Interviewer: What is the target?

Designer: An IrrE N-terminal-like domain-containing protein from Chloroflexota, possibly just one domain of it.

Interviewer: Here is its sequence: MALHDKVLPEDRVVASELTEALRGALVQDTLPCAAAFRLAEERNLPPLAVGQAADALEIRLSACQLGLFGYPGHAKGWATVAERPVSPALKAALLAAAGENRRLTCSQLWELAAQWEVPRLQLGHVADQLGIKIEGCQLGAF

And the starting nanobody, numbered sequentially along the chain: QVQLQESGGGLVQAGGSLRLSCAASGSDVSDDPMGWYRQAPGKQREFVAISGVDDTLYAGSVKGRFTISRDNAKNTVYLQMNSLEPEDTAVYYCNVVDENKNYWGQGTQVTVSA

Predicted complex (target, then binder):
Amino acid sequence: MALHDKVLPEDRVVASELTEALRGALVQDTLPCAAAFRLAEERNLPPLAVGQAADALEIRLSACQLGLFGYPGHAKGWATVAERPVSPALKAALLAAAGENRRLTCSQLWELAAQWEVPRLQLGHVADQLGIKIEGCQLGAF
Amino acid sequence: QVQLQESGGGLVQAGGSLRLSCAASGSDVSDDPMGWYRQAPGKQREFVAISGVDDTLYAGSVKGRFTISRDNAKNTVYLQMNSLEPEDTAVYYCNVVDENKNYWGQGTQVTVSA
């Protein structure tokens, strides 16, 4: 049985302490991706567990660090980088990393961003322009 | 269609230098990004450097020590590797991206001894 076939825990109860932490981290009633990761680290939880808790509490995630979701008034979060010329070197490096599948996960892109010393948001933008499927949101949003 | 041949690898002591060359044939690659990747035993291939048409990108681990350059008249890309460390030991592969397809050379061994 694959994990994606698993329904949320039947109790769907989020511990009081985590509920308070999640609500305290909201910005304009949403939970930014970066804040969710800080909570996961502080509480020694997998990021997915924080994302699932947010979903159980009907808290929307926001400010995807790759730019894919949670930017009010915009379909994607790339407005601040969209006017820059696409770096030919960065484009080529991403195509080589994605291979013939043209797919990369959120965690893979974060690792590449760190290794290449390139902002996550820029890397998400260039991957999207190349038609690379970004999948596997670490919080479960996509 | 594009064939790539690396050369210049070898054995060198830590702190030393090597210059790798990669000659392309079968097509003019002067407008295509070309780069270098490496693979150490038991590890996945990792990015080292790419020369785009008007920019470059380096892995953080090699910035300041490695320099990529091109000679379009010779259809060739170079990697100058200075201040080599044992961790740079790997097979180095040349890459070109033509029409969003990747072409790879056969690799050249670089071994850095302590």

Where do they meet?

Designer: On the target's alanine-rich helical stretch from P88 to A97, and around its W116. The nanobody's F47, I50 and L57 cover nonpolar surface there, while its D55 hydrogen-bonds to target S87 and the backbone of A89. None of these binders has been made or tested; all structures and binding effects are predictions.

Interviewer: What does N102T do, in the binder's CDR3?

Designer: Predicted binding is improved, so this mutant becomes the running best. The contacts don't explain why: asparagine rests against target A96, threonine only grazes it, and binder N100 loses its contact with target L95.

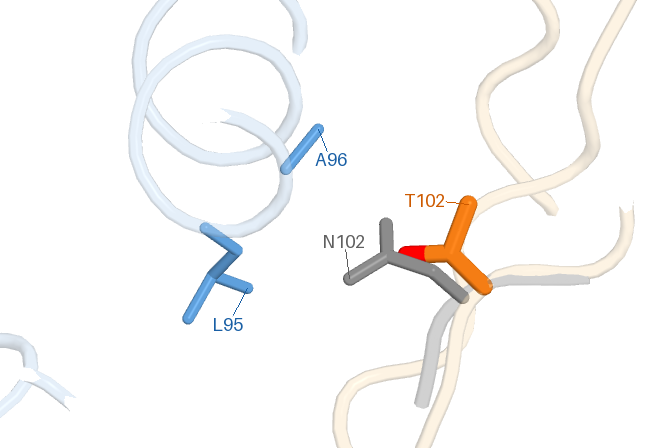
N102T near target L95 and A96, with the old side chain gray, the new one orange and target residues blue. In every panel, a dashed line is a polar contact in that particular model; the discussion ignores those that don't recur across predictions.

Interviewer: And D55E/E99G, in CDR2 and CDR3?

Designer: That mutant is expected to be a much weaker binder, and the model cannot place it reliably. Glutamate keeps D55's charge but may overshoot target S87 and A89. Glycine may loosen CDR3, where E99 has a backbone hydrogen bond with target R102. Either could be responsible.

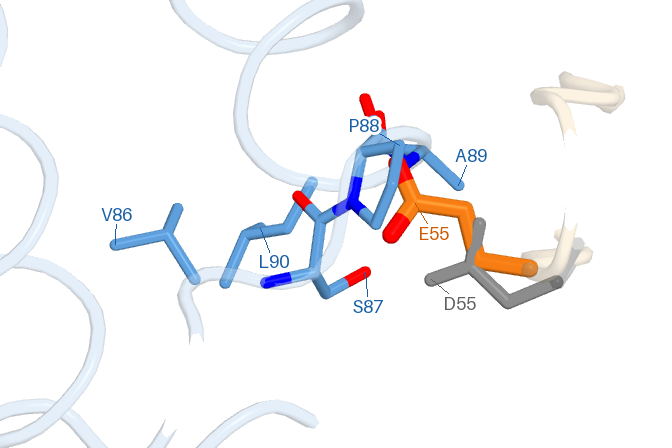
D55E, laid onto the earlier pose, with target S87, P88 and A89.

Interviewer: How about L57W/A59G in CDR2?

Designer: It ranks far lower, with an uncertain pose. L57 nestles against target L90 and W116, where tryptophan may be too bulky. A59 only brushes target Q115, though glycine could make the backbone too flexible.

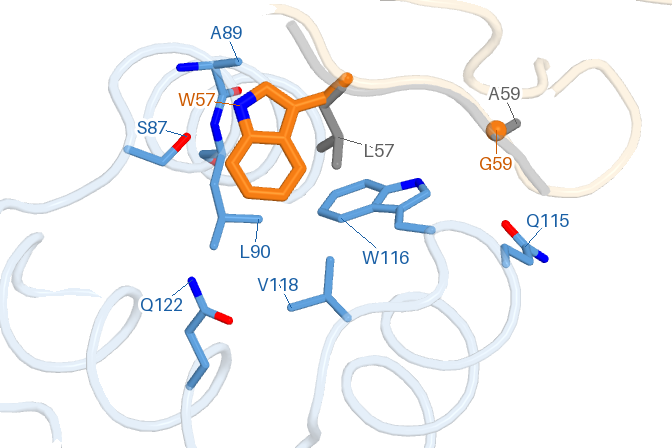
L57W/A59G, laid onto the earlier pose, with target L90, Q115 and W116.

Interviewer: What happens with D55N/Y58R in that loop?

Designer: Predicted binding is sharply reduced, and no dependable complex emerges. Asparagine has aspartate's shape without its charge, so it may accept hydrogen bonds from target S87 and A89 less well. But arginine also adds a positive charge where Y58 skims target Q115 and W116, so the cause is unresolved.

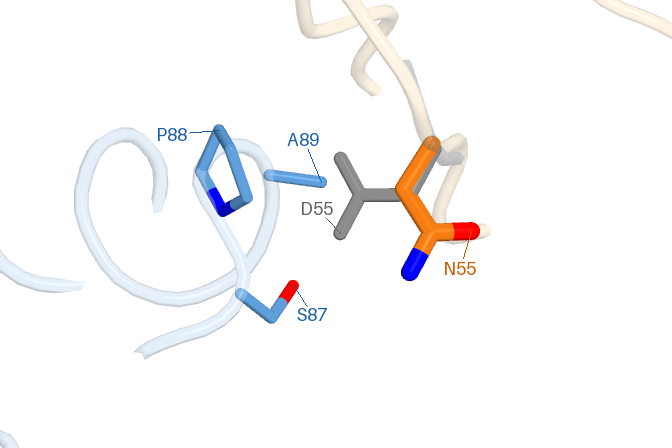
D55N, laid onto the earlier pose, with target S87, P88 and A89.

Interviewer: What about P33Y in CDR1?

Designer: It is predicted to bind worse. Proline touches target A92, while tyrosine also reaches P88 and A89. Binder Y37 gains a hydrogen bond to the target's A93 backbone, and L57 gains contact with target A89, but D55 loses its bond to target S87. The ring may shift the binder at a cost the extra contacts don't repay.

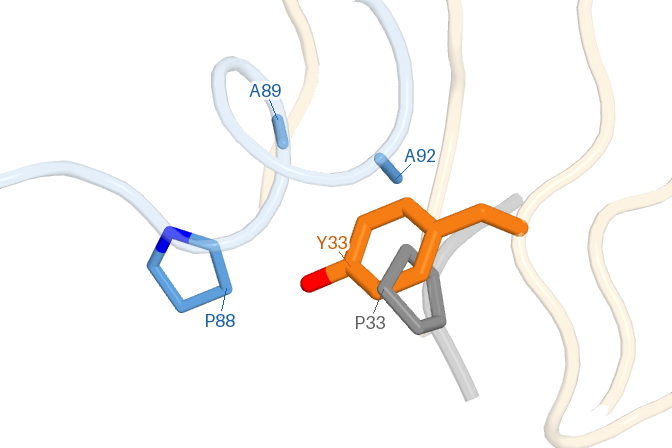
P33Y with target P88, A89 and A92.

Interviewer: And P33G/L57V?

Designer: This mutant ranks much lower and has no trustworthy placement. Glycine gives up proline's rigidity and the ring that meets target A92, while valine may fall short of target L90 and W116. Their effects can't be separated.

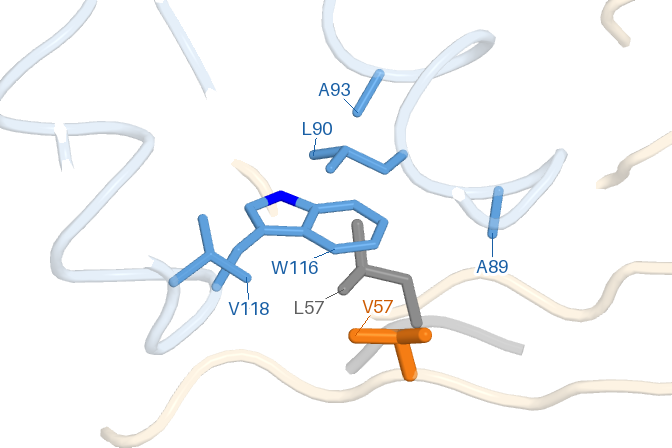
L57V with target A89, L90 and W116.

Interviewer: What does G52N do in CDR2?

Designer: Predicted binding is greatly reduced, leaving the pose in doubt. Glycine lies just within reach of target P88 and A89, and asparagine may be too large for that gap.

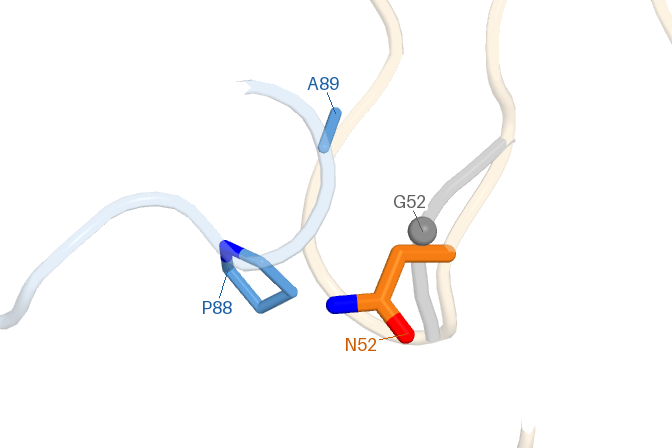
G52N, laid onto the earlier pose, with target P88 and A89.

Interviewer: How does P33L fare?

Designer: It is expected to be a far weaker binder, with no clear docking position. Leucine is nonpolar too, so that alone seems insufficient against target A92. Taken with tyrosine, it suggests that proline's compactness or its hold on the backbone matters.

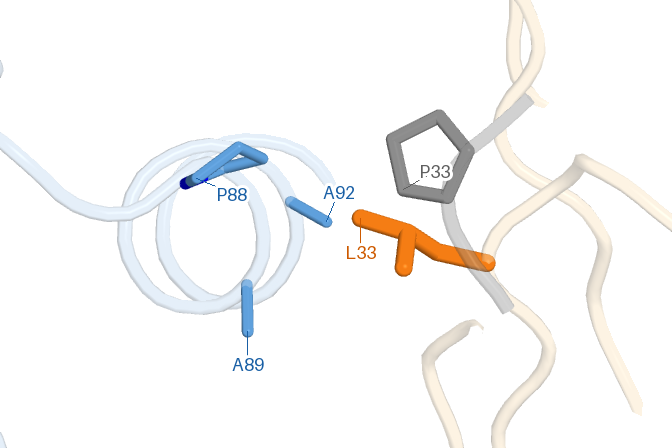
P33L with target P88, A89 and A92.

Interviewer: And D55S?

Designer: It is predicted to bind much worse, without a settled pose. This time the aspartate's replacement is isolated. Target S87 and A89 lie at the start of a helix, where exposed backbone NH groups welcome a negative charge. Serine, shorter and neutral, probably cannot reproduce that arrangement.

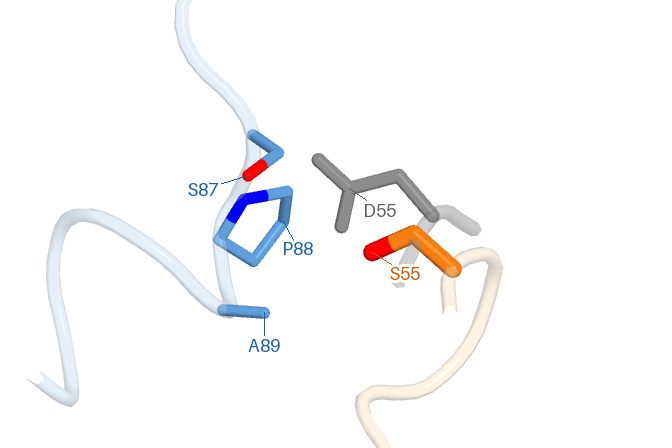
D55S with target S87, P88 and A89.

Interviewer: What about I50V/V53I in CDR2?

Designer: Predicted binding is essentially unchanged, so the running best stays. I50 spans target A89, A92 and A93, whereas valine keeps only A89. Either residue at 53 just grazes target P88. Some lost contact appears tolerable, at least in this pairing.

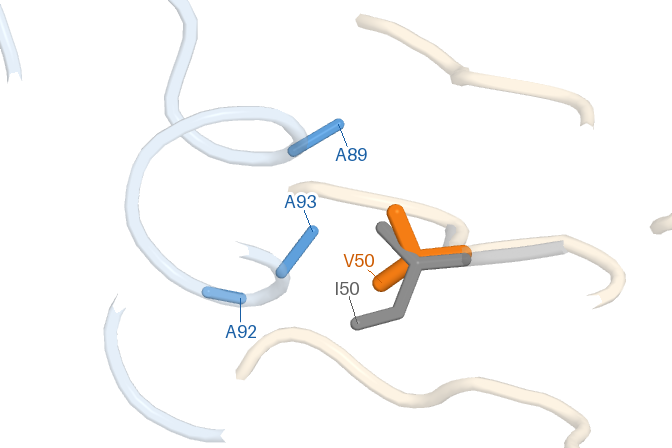
I50V with target A89, A92 and A93.

Interviewer: And D55Y/L57V?

Designer: The modelled interface deteriorates severely, and the placement is unreliable. Tyrosine puts a large neutral ring where aspartate bonds to target S87 and A89, and valine shortens the reach toward target L90 and W116. Both could contribute.

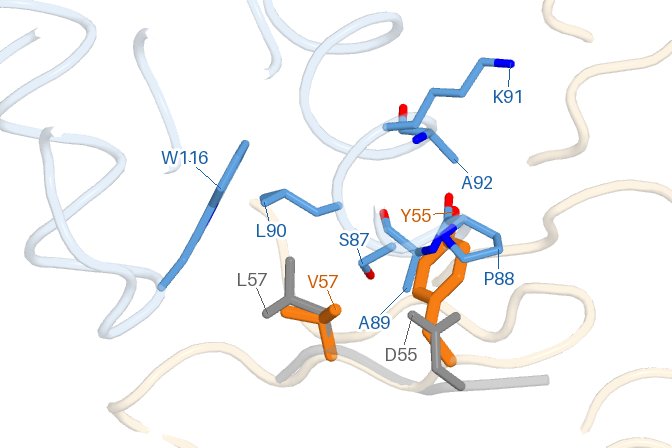
D55Y/L57V, laid onto the earlier pose, with target S87, A89, L90 and W116.

Interviewer: What does I50L do?

Designer: It ranks far lower, and the model finds no convincing pose. Leucine matches isoleucine in size but branches farther from the backbone. Since valine is tolerated alongside V53I, the target's A89, A92 and A93 may suit side chains that branch at the beta carbon.

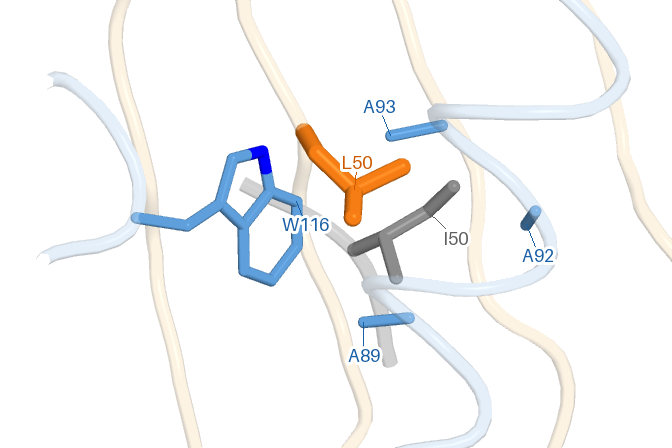
I50L with target A89, A92 and A93.

Interviewer: How about G52S/D54E in CDR2?

Designer: The modelled interface improves, making this the running best. Both positions go from marginal contact to lying against target P88. Serine may fit where asparagine is too big, and glutamate reaches farther than aspartate, but neither earns the credit alone.

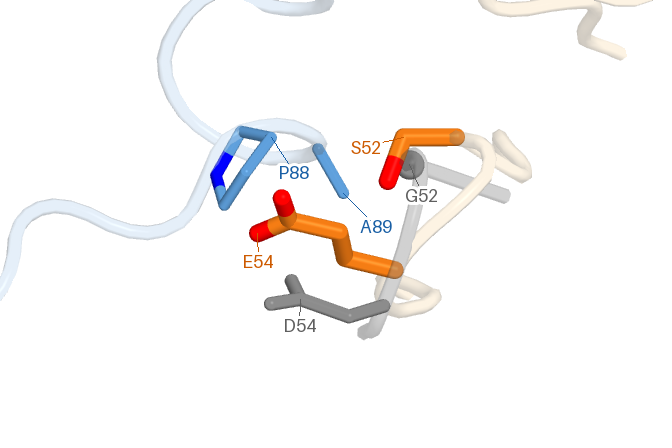
G52S/D54E with target P88 and A89.

Interviewer: And Y58H/N95L, in CDR2 and CDR3?

Designer: The mutant is expected to be a stronger binder, and both mutations are carried forward. Position 58 only brushes target W116 before and after, as does 95 with target A96, so the contacts leave the gain unexplained.

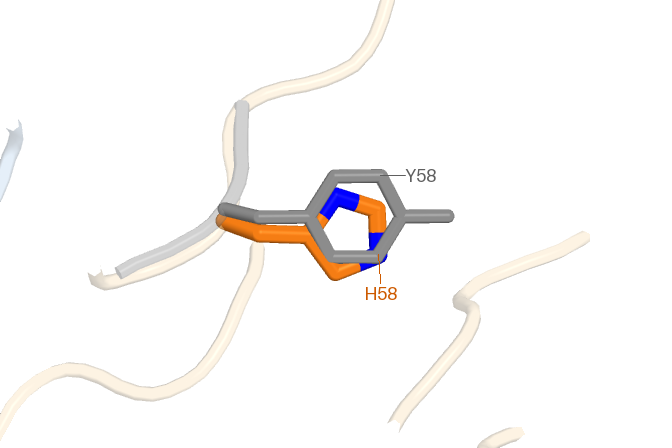
Y58H, with no target residue close enough to be drawn.

Interviewer: What happens with L57S?

Designer: Predicted binding is drastically reduced, and the pose becomes uncertain. Small, polar serine probably cannot cover target L90 and W116. This lone mutation supports leucine's importance, which the paired tryptophan and valine mutants only suggest.

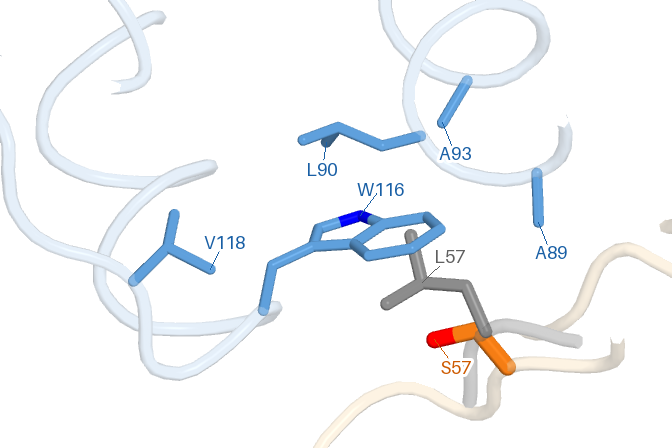
L57S with target A89, L90 and W116.

Interviewer: And K101R in CDR3?

Designer: It ranks about level, so lysine stays. Lysine is only loosely in touch with target E100, and arginine skims both that residue and target R102. Keeping the charge at such a peripheral position seems to change little.

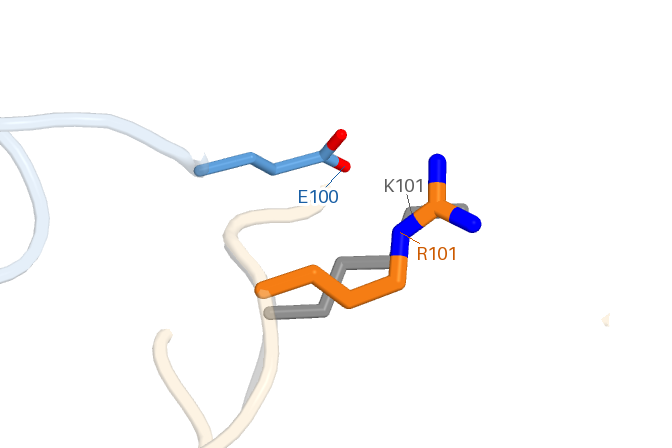
K101R with target E100.

Interviewer: What about S52A?

Designer: It is predicted to bind about as well, and serine is retained. Alanine keeps the contact with target P88 and adds A89. The hydroxyl therefore looks dispensable, with small size the likelier requirement.

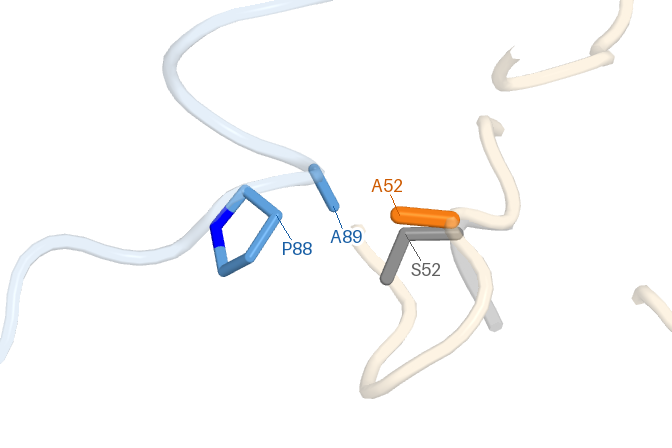
S52A with target P88 and A89.

Interviewer: Which design is best overall?

Designer: The one carrying G52S/D54E/Y58H/N95L/N102T. It is predicted to bind far better than the start, with a confidently modelled interface.

Its sequence is: QVQLQESGGGLVQAGGSLRLSCAASGSDVSDDPMGWYRQAPGKQREFVAISSVEDTLHAGSVKGRFTISRDNAKNTVYLQMNSLEPEDTAVYYCLVVDENKTYWGQGTQVTVSA

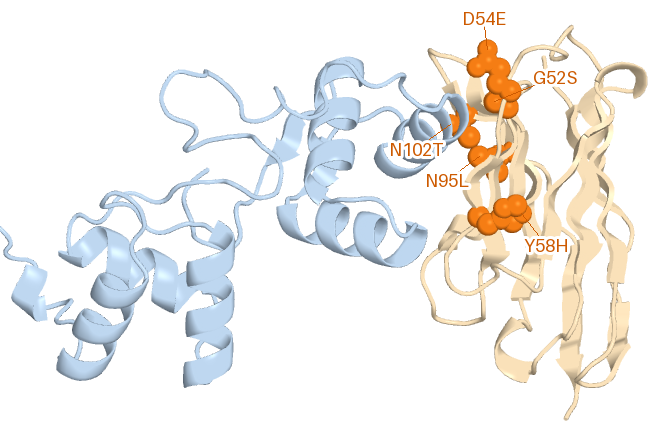
The final complex, with the target pale blue, the binder pale orange and side chains that differ from the start as orange spheres.

Interviewer: So what does this target want from a binder?

Designer: The predictions favor aspartate at binder position 55, bonding to target S87 and A89, and leucine at 57, against target L90 and W116. Over the target's alanines they favor proline at 33 and a beta-branched nonpolar residue at 50. Beside target P88, they favor a small residue at 52, with glutamate at 54 as part of a pair.

The binder's framework also contributes, though it is never varied: Y37 meets target A96, F47 meets target A93 and W116, G60 shares a backbone hydrogen bond with target Q115, and K63 forms a salt bridge with target E117.

The predictions argue against replacing the binder's D55 or L57, adding bulk at 33 or 52, and putting leucine at 50. Here, close fit appears to count for more than extra contact.